# Side-chain chemistry at a nanobody interface with primosomal replication protein N

A protein surface that mixes apolar side chains with charged residues and exposed backbone poses a problem of balance: a binder must cover the apolar parts without burying polar groups that have no partner. The site considered here, on primosomal replication protein N from Betaproteobacteria, is such a surface, and the binder is a nanobody. All structures and binding effects below are inferred by computation, not observed.

Target sequence: MNHFTLTAILVSKDAIRFTPAGIPVMHCQLEHSGQANEVGVARKIQMSVEAIAIGPIQKDLEQMDLGAQAVFEGFLAPKTLRNQRLVFHITHIQLKN

Starting nanobody: EVQLVESGGGLVQAGGSLRLFCAASGFTTSGFYMAWLRQAPGKRREWVALIYPPGITYYADSVKDRFTISRDNAKNTVSLQMNSLKPEDTAIYFCARLLGDDDELWGQGTQVTVSS

The predicted pose of the binder on its target:
Amino acid sequence: MNHFTLTAILVSKDAIRFTPAGIPVMHCQLEHSGQANEVGVARKIQMSVEAIAIGPIQKDLEQMDLGAQAVFEGFLAPKTLRNQRLVFHITHIQLKN
Amino acid sequence: EVQLVESGGGLVQAGGSLRLFCAASGFTTSGFYMAWLRQAPGKRREWVALIYPPGITYYADSVKDRFTISRDNAKNTVSLQMNSLKPEDTAIYFCARLLGDDDELWGQGTQVTVSS
């Protein structure tokens, strides 16, 4: 199973692009600041996550203001078949107050 | 070799149903966005249905509630059930694989013709 949930702030959004087939694509950067338990020890985690919205979910991302916090659901995949750098593929966005 | 092969196209009367199949080889469809696209004569190619790796599906407004995309992981196939077909659905239908915006793979297509 490849399913991840990440609470993050939307830091930047690229302009909408379309694949040759006309499928909408929007790249963005997410920033996570939180804490994780590692072998009984709390560890602060601060990271920038490259993310992408492909298909209709792109409209939800387009409507978010920069600086907004949300819970992002999705999966991880390589950037390309030849570039194994991971990208977070957004499938659901739940805004936080 | 990575390959997508569509089948199931044909001639059908308006109001009828048809099921398309996409057989994938050389990769596992569950790891990719899979799509059905169509291209009518003189028109731009358009996507009609998407299925995401976790199984979430989306449809173009023109086919919503009439078409259903599904994935059979055991057979490594993707299918498109098309109900309540209209003459406007006449097109070549393509199965496509997407990883991101740079990695589209298309099959050769299957013709669907809907007569009035």
């Amino acid at each position: 199973m490849n399913h991840f949930t990440l609470t993050a702030i939307l830091v930047s959004k690229d302009a909408i692009r379309f694949t040759p087939a006309g499928i909408p694509v929007m790249h963005c950067q997410l920033e996570h600041s939180g804490q994780a338990n590692e072998v009984g020890v709390a560890r602060k985690i601060q990271m920038s996550v490259e993310a992408i919205a492909i298909g209709p979910i792109q409209k939800d991302l387009e409507q978010m203001d920069l600086g907004a916090q949300a819970v992002f659901e999705g999966f991880l995949a390589p950037k390309t078949l030849r570039n194994q750098r991971l990208v977070f593929h957004i499938t659901h966005i739940q805004l936080k107050n | 070799e990575v390959q997508l092969v569509e089948s199931g196209g044909g001639l059908v009367q308006a109001g009828g149903s048809l099921r398309l199949f996409c057989a994938a080889s050389g990769f596992t469809t569950s790891g990719f966005y899979m799509a059905w696209l169509r291209q009518a004569p003189g028109k731009r190619r358009e996507w009609v249905a998407l299925i995401y790796p976790p199984g979430i599906t989306y449809y173009a407004d023109s086919v919503k509630d009439r078409f259903t995309i599904s994935r059979d992981n055991a057979k490594n196939t993707v299918s498109l059930q098309m109900n309540s077909l209209k003459p406007e659905d006449t097109a070549i239908y393509f199965c496509a694989r997407l990883l991101g915006d740079d990695d589209e793979l298309w099959g050769q297509g299957t013709q669907v013709t809907v007569s009035s």

Residues are numbered sequentially along each chain, not by an antibody scheme. Each variant is made from, and compared with, the reference, meaning the best design so far, which is initially the starting nanobody.

## CDR2 and its surroundings

The first variant combines Tyr52→Asn and Tyr58→Phe in CDR2 with Glu104→Asp in CDR3, and its predicted affinity worsens greatly. In the reference, Tyr52 hydrogen-bonds to the backbone of target Ile54, Tyr58 rests on target Pro56, and Glu104 hydrogen-bonds to target Thr19. The variant yields no reliable complex, and the loss cannot be assigned to any one substitution.

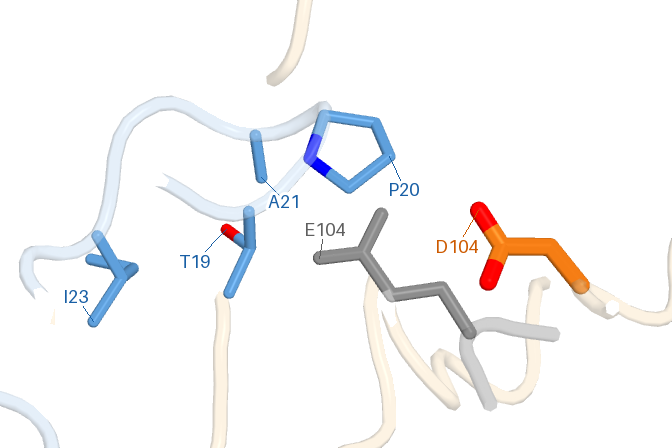
Glu104→Asp beside target Thr19, Pro20, Ala21 and Ile23, with the old side chain in gray, the new one in orange and target residues in blue. Each close-up shows one of several predicted models, with close polar atoms joined by dashes; the text goes by what most predictions agree on, which may be fewer bonds.

Judged against the reference, Tyr52→Phe alone confers greatly diminished predicted binding. Phenylalanine retains the ring that lies against target Thr91, yet no dependable binding mode is found. Since only the hydroxyl is removed, its hydrogen bond to the target backbone probably anchors CDR2.

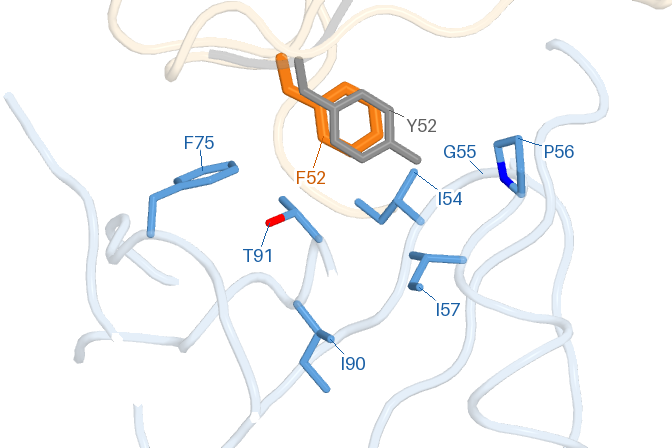
Tyr52→Phe with target residues Ile54 to Ile57, Phe75, Ile90 and Thr91.

Given Ala35→Asp in CDR1, the variant is expected to fall far short of the reference. The alanine only grazes target Ile23, and with aspartate the nanobody cannot be placed with confidence. A carboxylate is costly to strip of water, and this apolar neighbour probably offers nothing in return.

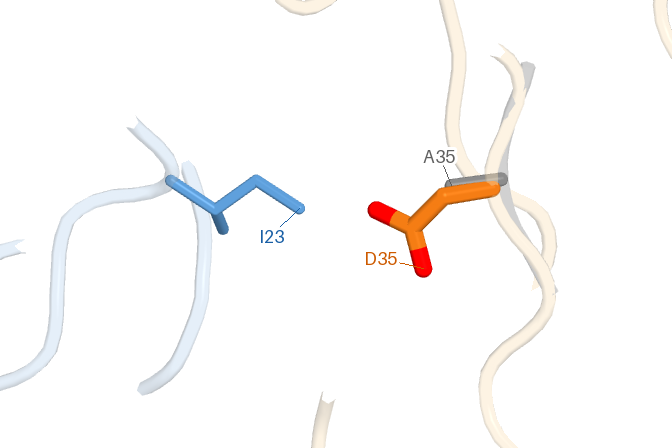
Ala35→Asp near target Ile23, with the variant superimposed on the reference pose.

With Ile56→Lys in CDR2, modelled affinity is higher, and this variant becomes the reference. Isoleucine lies against target Thr91, whereas lysine hydrogen-bonds to that residue's backbone. Binder Phe32 leaves target Leu81, but Tyr52 reaches target Ile57, and framework Trp47 gains contact with target Gly22 and a backbone-to-backbone hydrogen bond with target Ala21. The benefit may therefore come from a reseating of the nanobody as well as from lysine's own bond.

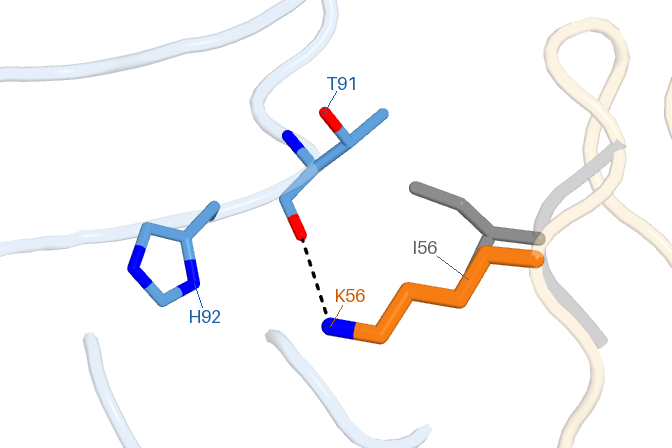
Ile56→Lys beside target Thr91 and His92.

Modelling Asp101→Met in CDR3 suggests essentially unchanged binding, so the reference stands. Aspartate forms a salt bridge with target Arg17, hydrogen-bonds to target His27 and touches target Val25. Methionine gives up the polar bonds and lies across target Arg17, Phe18, Thr19 and Val25. The broader packing apparently offsets the lost charge pairing.

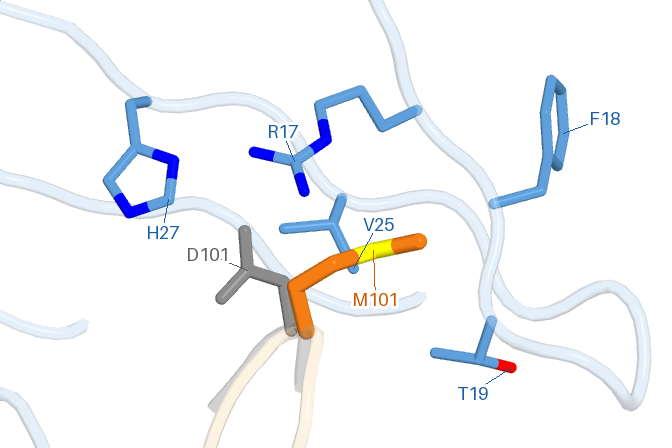
Asp101→Met among target Arg17, Phe18, Thr19, Val25 and His27.

For Tyr58→Phe on its own, predicted affinity is about maintained, and the tyrosine stays. Either ring rests on target Pro56, a common partnership between aromatic residues and proline. Unlike the hydroxyl of binder Tyr52, this one appears dispensable.

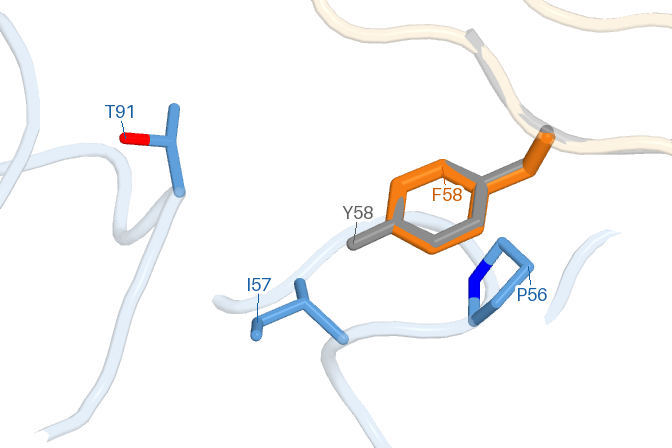
Tyr58→Phe with target Pro56, Ile57 and Thr91.

Relative to the reference, Lys56→Leu confers diminished predicted binding. Leucine replaces the hydrogen bond to the backbone of target Thr91 with simple packing, and binder Trp47 loses its hold on target Ala21 and Gly22. This largely reverses the changes that accompany lysine, suggesting that an aliphatic side chain, whether leucine or isoleucine, is the poorer match here.

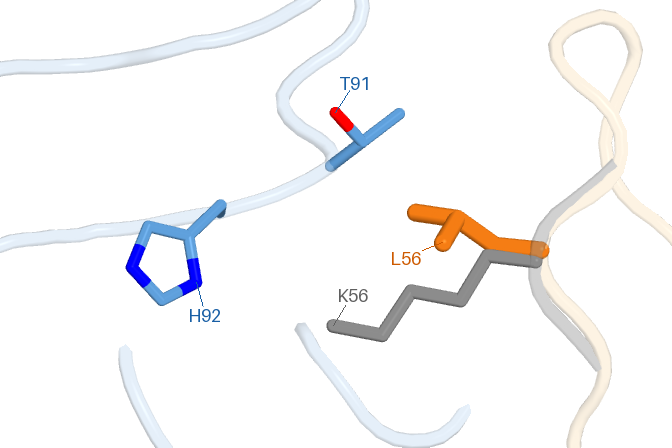
Lys56→Leu beside target Thr91 and His92.

## CDR3 and the neighbouring loops

Given Gly100→Ser, Asp101→Met and Glu104→Phe together in CDR3, the variant is expected to surpass the reference by a wide margin, and all three are carried forward. Ser100, like the glycine, makes only marginal contact, and Met101 again trades the salt bridge for packing along target Arg17 to Thr19 and Val25. Where glutamate touches target Thr19 and Pro20, Phe104 also covers Ala21 and Ile23. Binder Leu98 gains target Ile54, Leu99 moves from target Thr80 and Leu81 to His89, and Lys56 loses its hydrogen bond. An aromatic ring over this mostly apolar turn is a plausible source of the gain, especially as Met101 alone is neutral, but the variant does not isolate it.

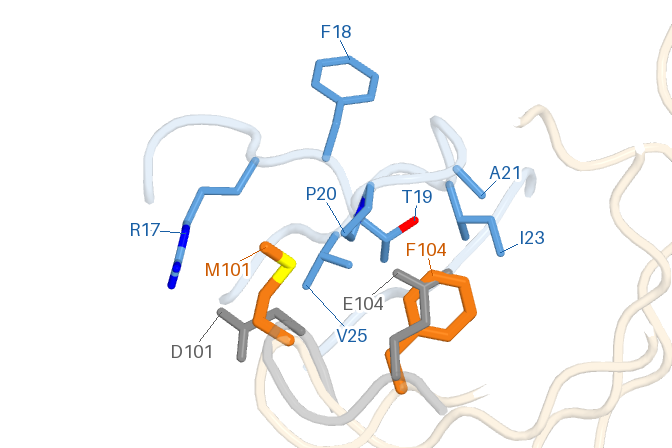
Asp101→Met and Glu104→Phe against target Arg17 to Ala21, Ile23 and Val25.

With Gly31→Asn in CDR1, computed affinity is higher again, and the substitution enters the reference. Glycine has no persistent contact with the target, and asparagine merely brushes target Phe75. The contacts do not explain the gain, although replacing glycine can restrict a loop's flexibility.

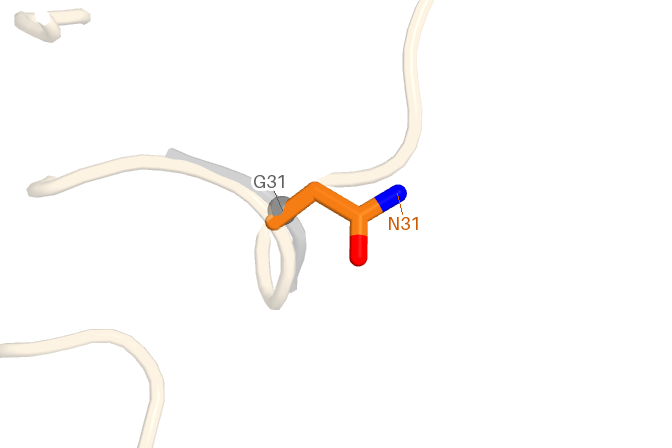
Gly31→Asn, with no target residue near enough to be drawn.

Modelling Tyr52→Trp suggests far poorer binding. By this stage the tyrosine hydrogen-bonds to the backbone of both Ile54 and Ile57 of the target, while lying against Ile57 and Thr91. Tryptophan gives no credible complex, presumably because its larger ring cannot present a polar group where the hydroxyl sits.

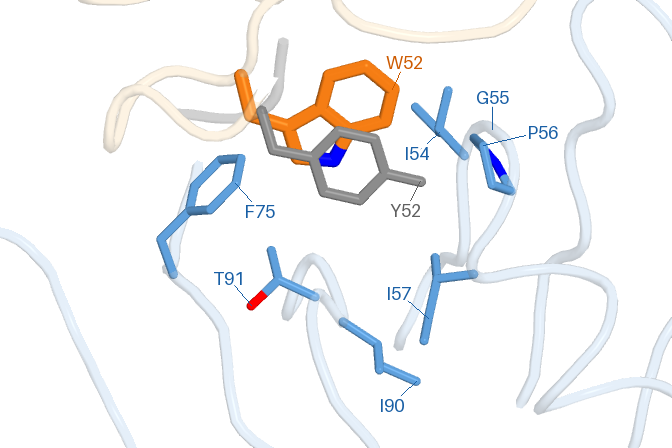
Tyr52→Trp with target residues Ile54 to Ile57, Phe75, Ile90 and Thr91.

When Asn31→Trp, Tyr52→Trp and Pro54→His are combined, predicted affinity worsens greatly. Here Trp52 does lie against target Ile57 and Thr91, but without the backbone hydrogen bonds. Trp31 has no lasting contact, His54 loses the proline's contact with target Thr91, and binder Leu99 leaves target Phe75 and Ala77. The result is consistent with a need for tyrosine at position 52, though the other substitutions may contribute.

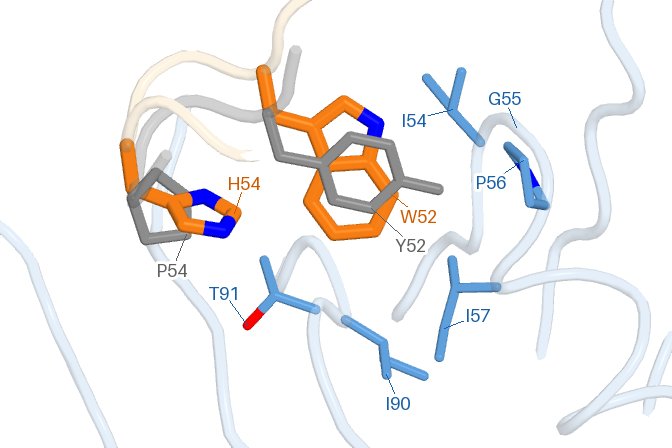
Tyr52→Trp and Pro54→His with target Ile54 to Ile57, Ile90 and Thr91.

Judged against the reference, Met101→Phe confers diminished predicted binding. The ring keeps target Arg17, Phe18 and Val25 but misses Thr19, and binder Leu99 loses target Phe75. A rigid ring probably follows this stretch of strand less well than a flexible chain.

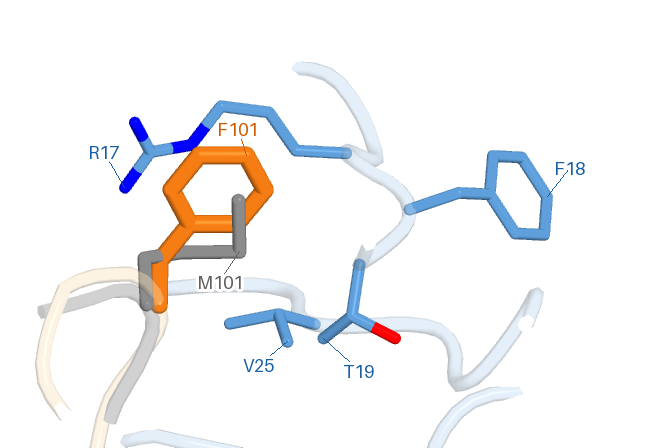
Met101→Phe among target Arg17, Phe18, Thr19 and Val25.

Given Leu50→Ser, Tyr52→His and Tyr58→Leu in CDR2, the variant is expected to fall far short of the reference, and no trustworthy complex emerges. The substitutions remove a leucine lightly touching target Gly55 and Pro56, the hydroxyl bonded to the target backbone, and the aromatic ring on target Pro56. Losing Tyr52 could suffice, but the effects are not separated.

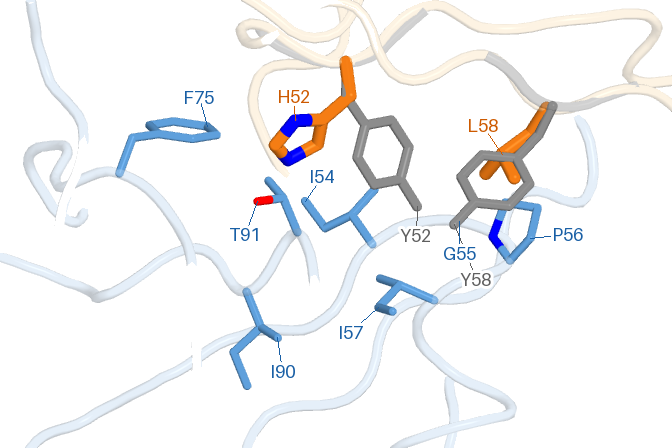
Tyr52→His and Tyr58→Leu, superimposed on the reference pose, near target Ile54 to Ile57, Phe75, Ile90 and Thr91.

## CDR3 along the Arg17–Val25 segment of the target

With Met101→Leu, modelled affinity is about the same, and methionine is retained. Leucine keeps target Arg17, Thr19 and Val25 while losing Phe18, and binder Leu98 picks up Thr19. An aliphatic side chain of similar volume seems to serve equally well.

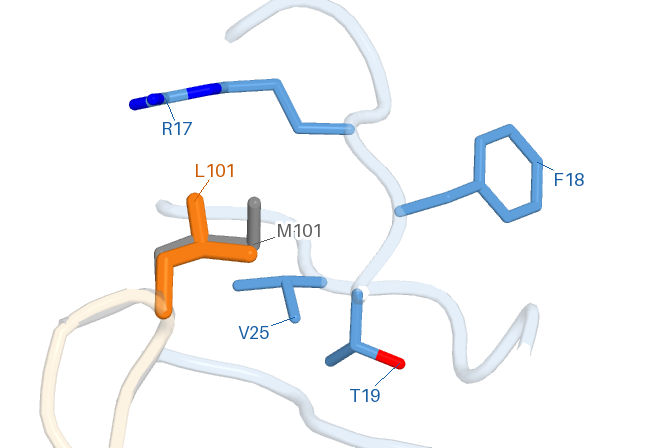
Met101→Leu among target Arg17, Phe18, Thr19 and Val25.

Modelling Tyr33→Asn in CDR1 with Met101→Leu and Phe104→Tyr suggests far poorer binding. Tyr33 lies against target Ile54, Phe75 and His89 and hydrogen-bonds to the histidine, whereas the shorter asparagine scarcely reaches them. Tyr104 keeps only target Pro20, losing Thr19, Ala21 and Ile23. Leu101 preserves methionine's contacts and is neutral alone, so the loss probably arises at position 33, position 104 or both.

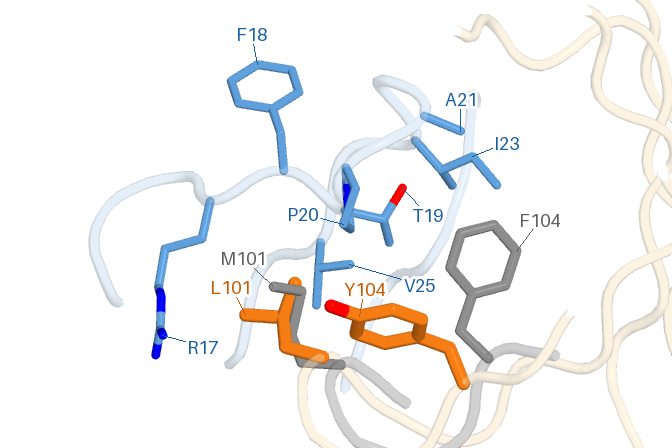
Met101→Leu and Phe104→Tyr against target Arg17 to Ala21, Ile23 and Val25.

For Phe104→Ile alone, predicted affinity worsens greatly. Isoleucine touches only target Thr19, giving up Pro20, Ala21 and Ile23. Elsewhere in CDR3, Leu98 loses target Ile54, and Leu99 loses target Phe75 and Ala77. Hydrophobicity is thus apparently insufficient: the reach and flat face of phenylalanine seem to cover the turn and help seat the rest of the loop.

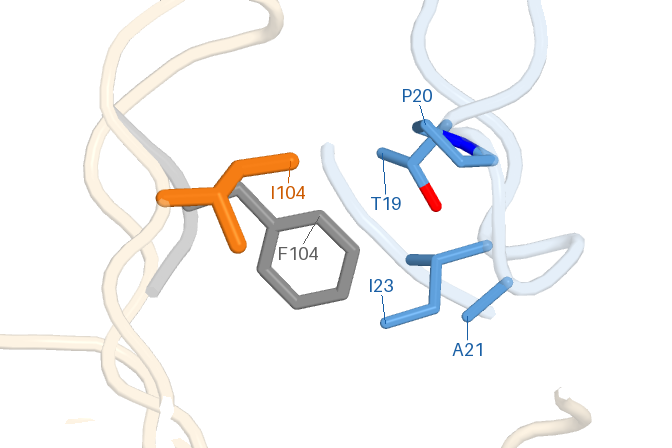
Phe104→Ile beside target Thr19, Pro20, Ala21 and Ile23.

## Margins of the interface

Relative to the reference, Ser100→Leu in CDR3 confers greatly diminished predicted binding. Serine skims target Ile54, while leucine makes equally slight contact with target Lys79 and Thr80. Binder Lys56 regains its hydrogen bond, but Leu99 loses target Phe75 and Tyr52 loses its bond to target Ile57. The added bulk may displace neighbouring contacts without finding a pocket of its own.

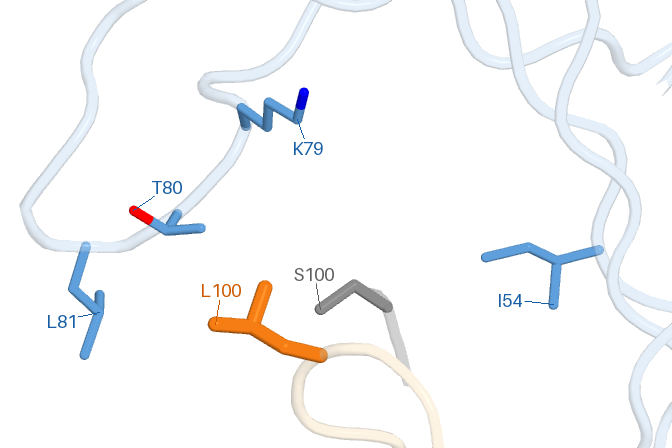
Ser100→Leu near target Ile54, Lys79, Thr80 and Leu81.

Given Met101→Tyr, the variant is expected to fall far short of the reference. Tyrosine retains only target Arg17, losing Phe18, Thr19 and Val25, and binder Leu98 comes away from target Ile23. As with phenylalanine, the ring seems to fit poorly, and the hydroxyl may make it harder still to accommodate.

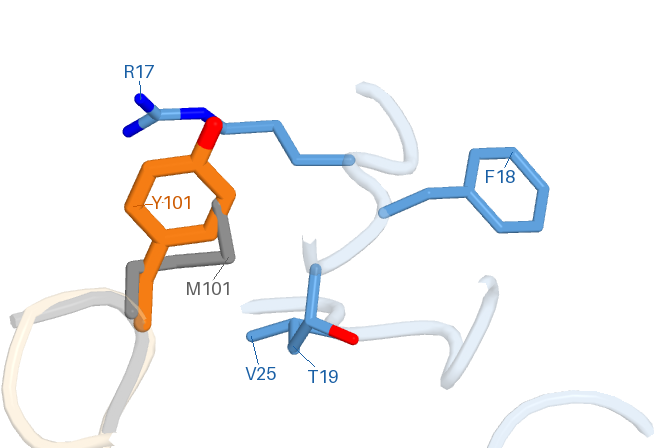
Met101→Tyr with target Arg17, Phe18, Thr19 and Val25.

With Tyr58→Trp in CDR2, computed affinity is lower. The larger ring keeps target Pro56 and adds Ile57, and binder Lys56 again bonds to the backbone of target Thr91. However, Tyr52 loses its hydrogen bond to target Ile57, and Leu99 leaves target Phe75. The extra contact apparently comes at the expense of more useful ones.

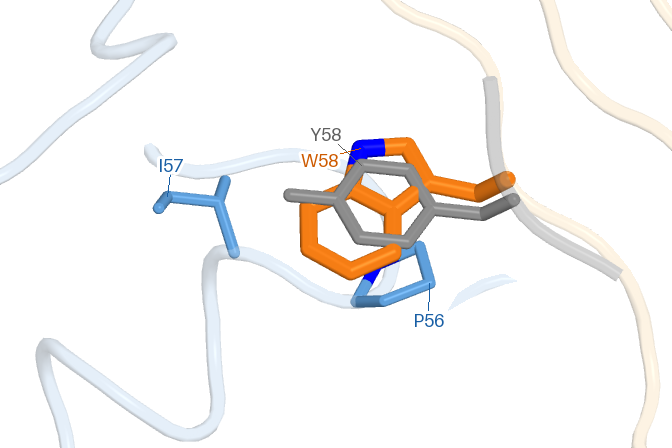
Tyr58→Trp beside target Pro56 and Ile57.

## The interface as a whole

The best design overall carries Gly31→Asn, Ile56→Lys, Gly100→Ser, Asp101→Met and Glu104→Phe. It is predicted to bind far better than the starting nanobody, and its interface is modelled with confidence.

Final nanobody: EVQLVESGGGLVQAGGSLRLFCAASGFTTSNFYMAWLRQAPGKRREWVALIYPPGKTYYADSVKDRFTISRDNAKNTVSLQMNSLKPEDTAIYFCARLLSMDDFLWGQGTQVTVSS

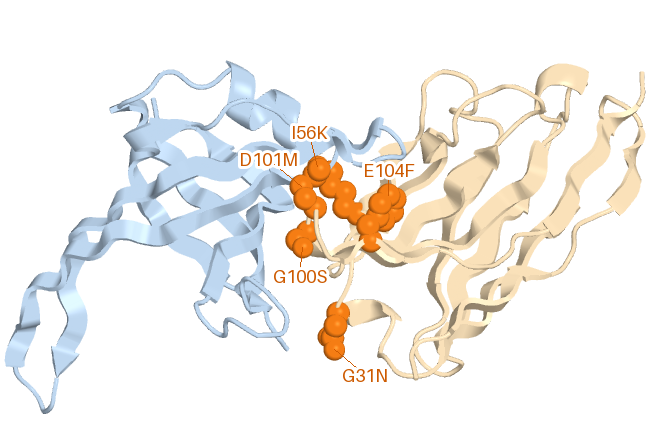
The whole final complex, with the target in pale blue, the binder in pale orange and the side chains that differ from the start as orange spheres.

The predictions favor a largely apolar interface with a few well-placed hydrogen bonds. Binder position 52 calls for tyrosine, whose hydroxyl appears to engage the backbone of target Ile54 and Ile57. Position 104 calls for phenylalanine across target Thr19, Pro20, Ala21 and Ile23. Position 101 accepts methionine or leucine against target Arg17, Thr19 and Val25, with no need for a salt bridge, and position 58 accepts tyrosine or phenylalanine on target Pro56.

Lysine is preferred to aliphatic residues at binder position 56, although its hydrogen bond does not persist in the final model, and asparagine is preferred to glycine at 31 for reasons that remain unclear. Binder Tyr33, Leu98 and Leu99 cover the target surface around Ile54, Phe75 and His89, while Trp47 holds the turn at target Ala21. These contacts look worth preserving, though none of those residues is substituted alone.

The same predictions argue against any tested replacement of Tyr52, aspartate at binder position 35, a bulky residue such as leucine at 100, aromatic rings at 101, isoleucine at 104 and tryptophan at 58. On this target, they favor side chains that match the local shape over those that simply add apolar bulk.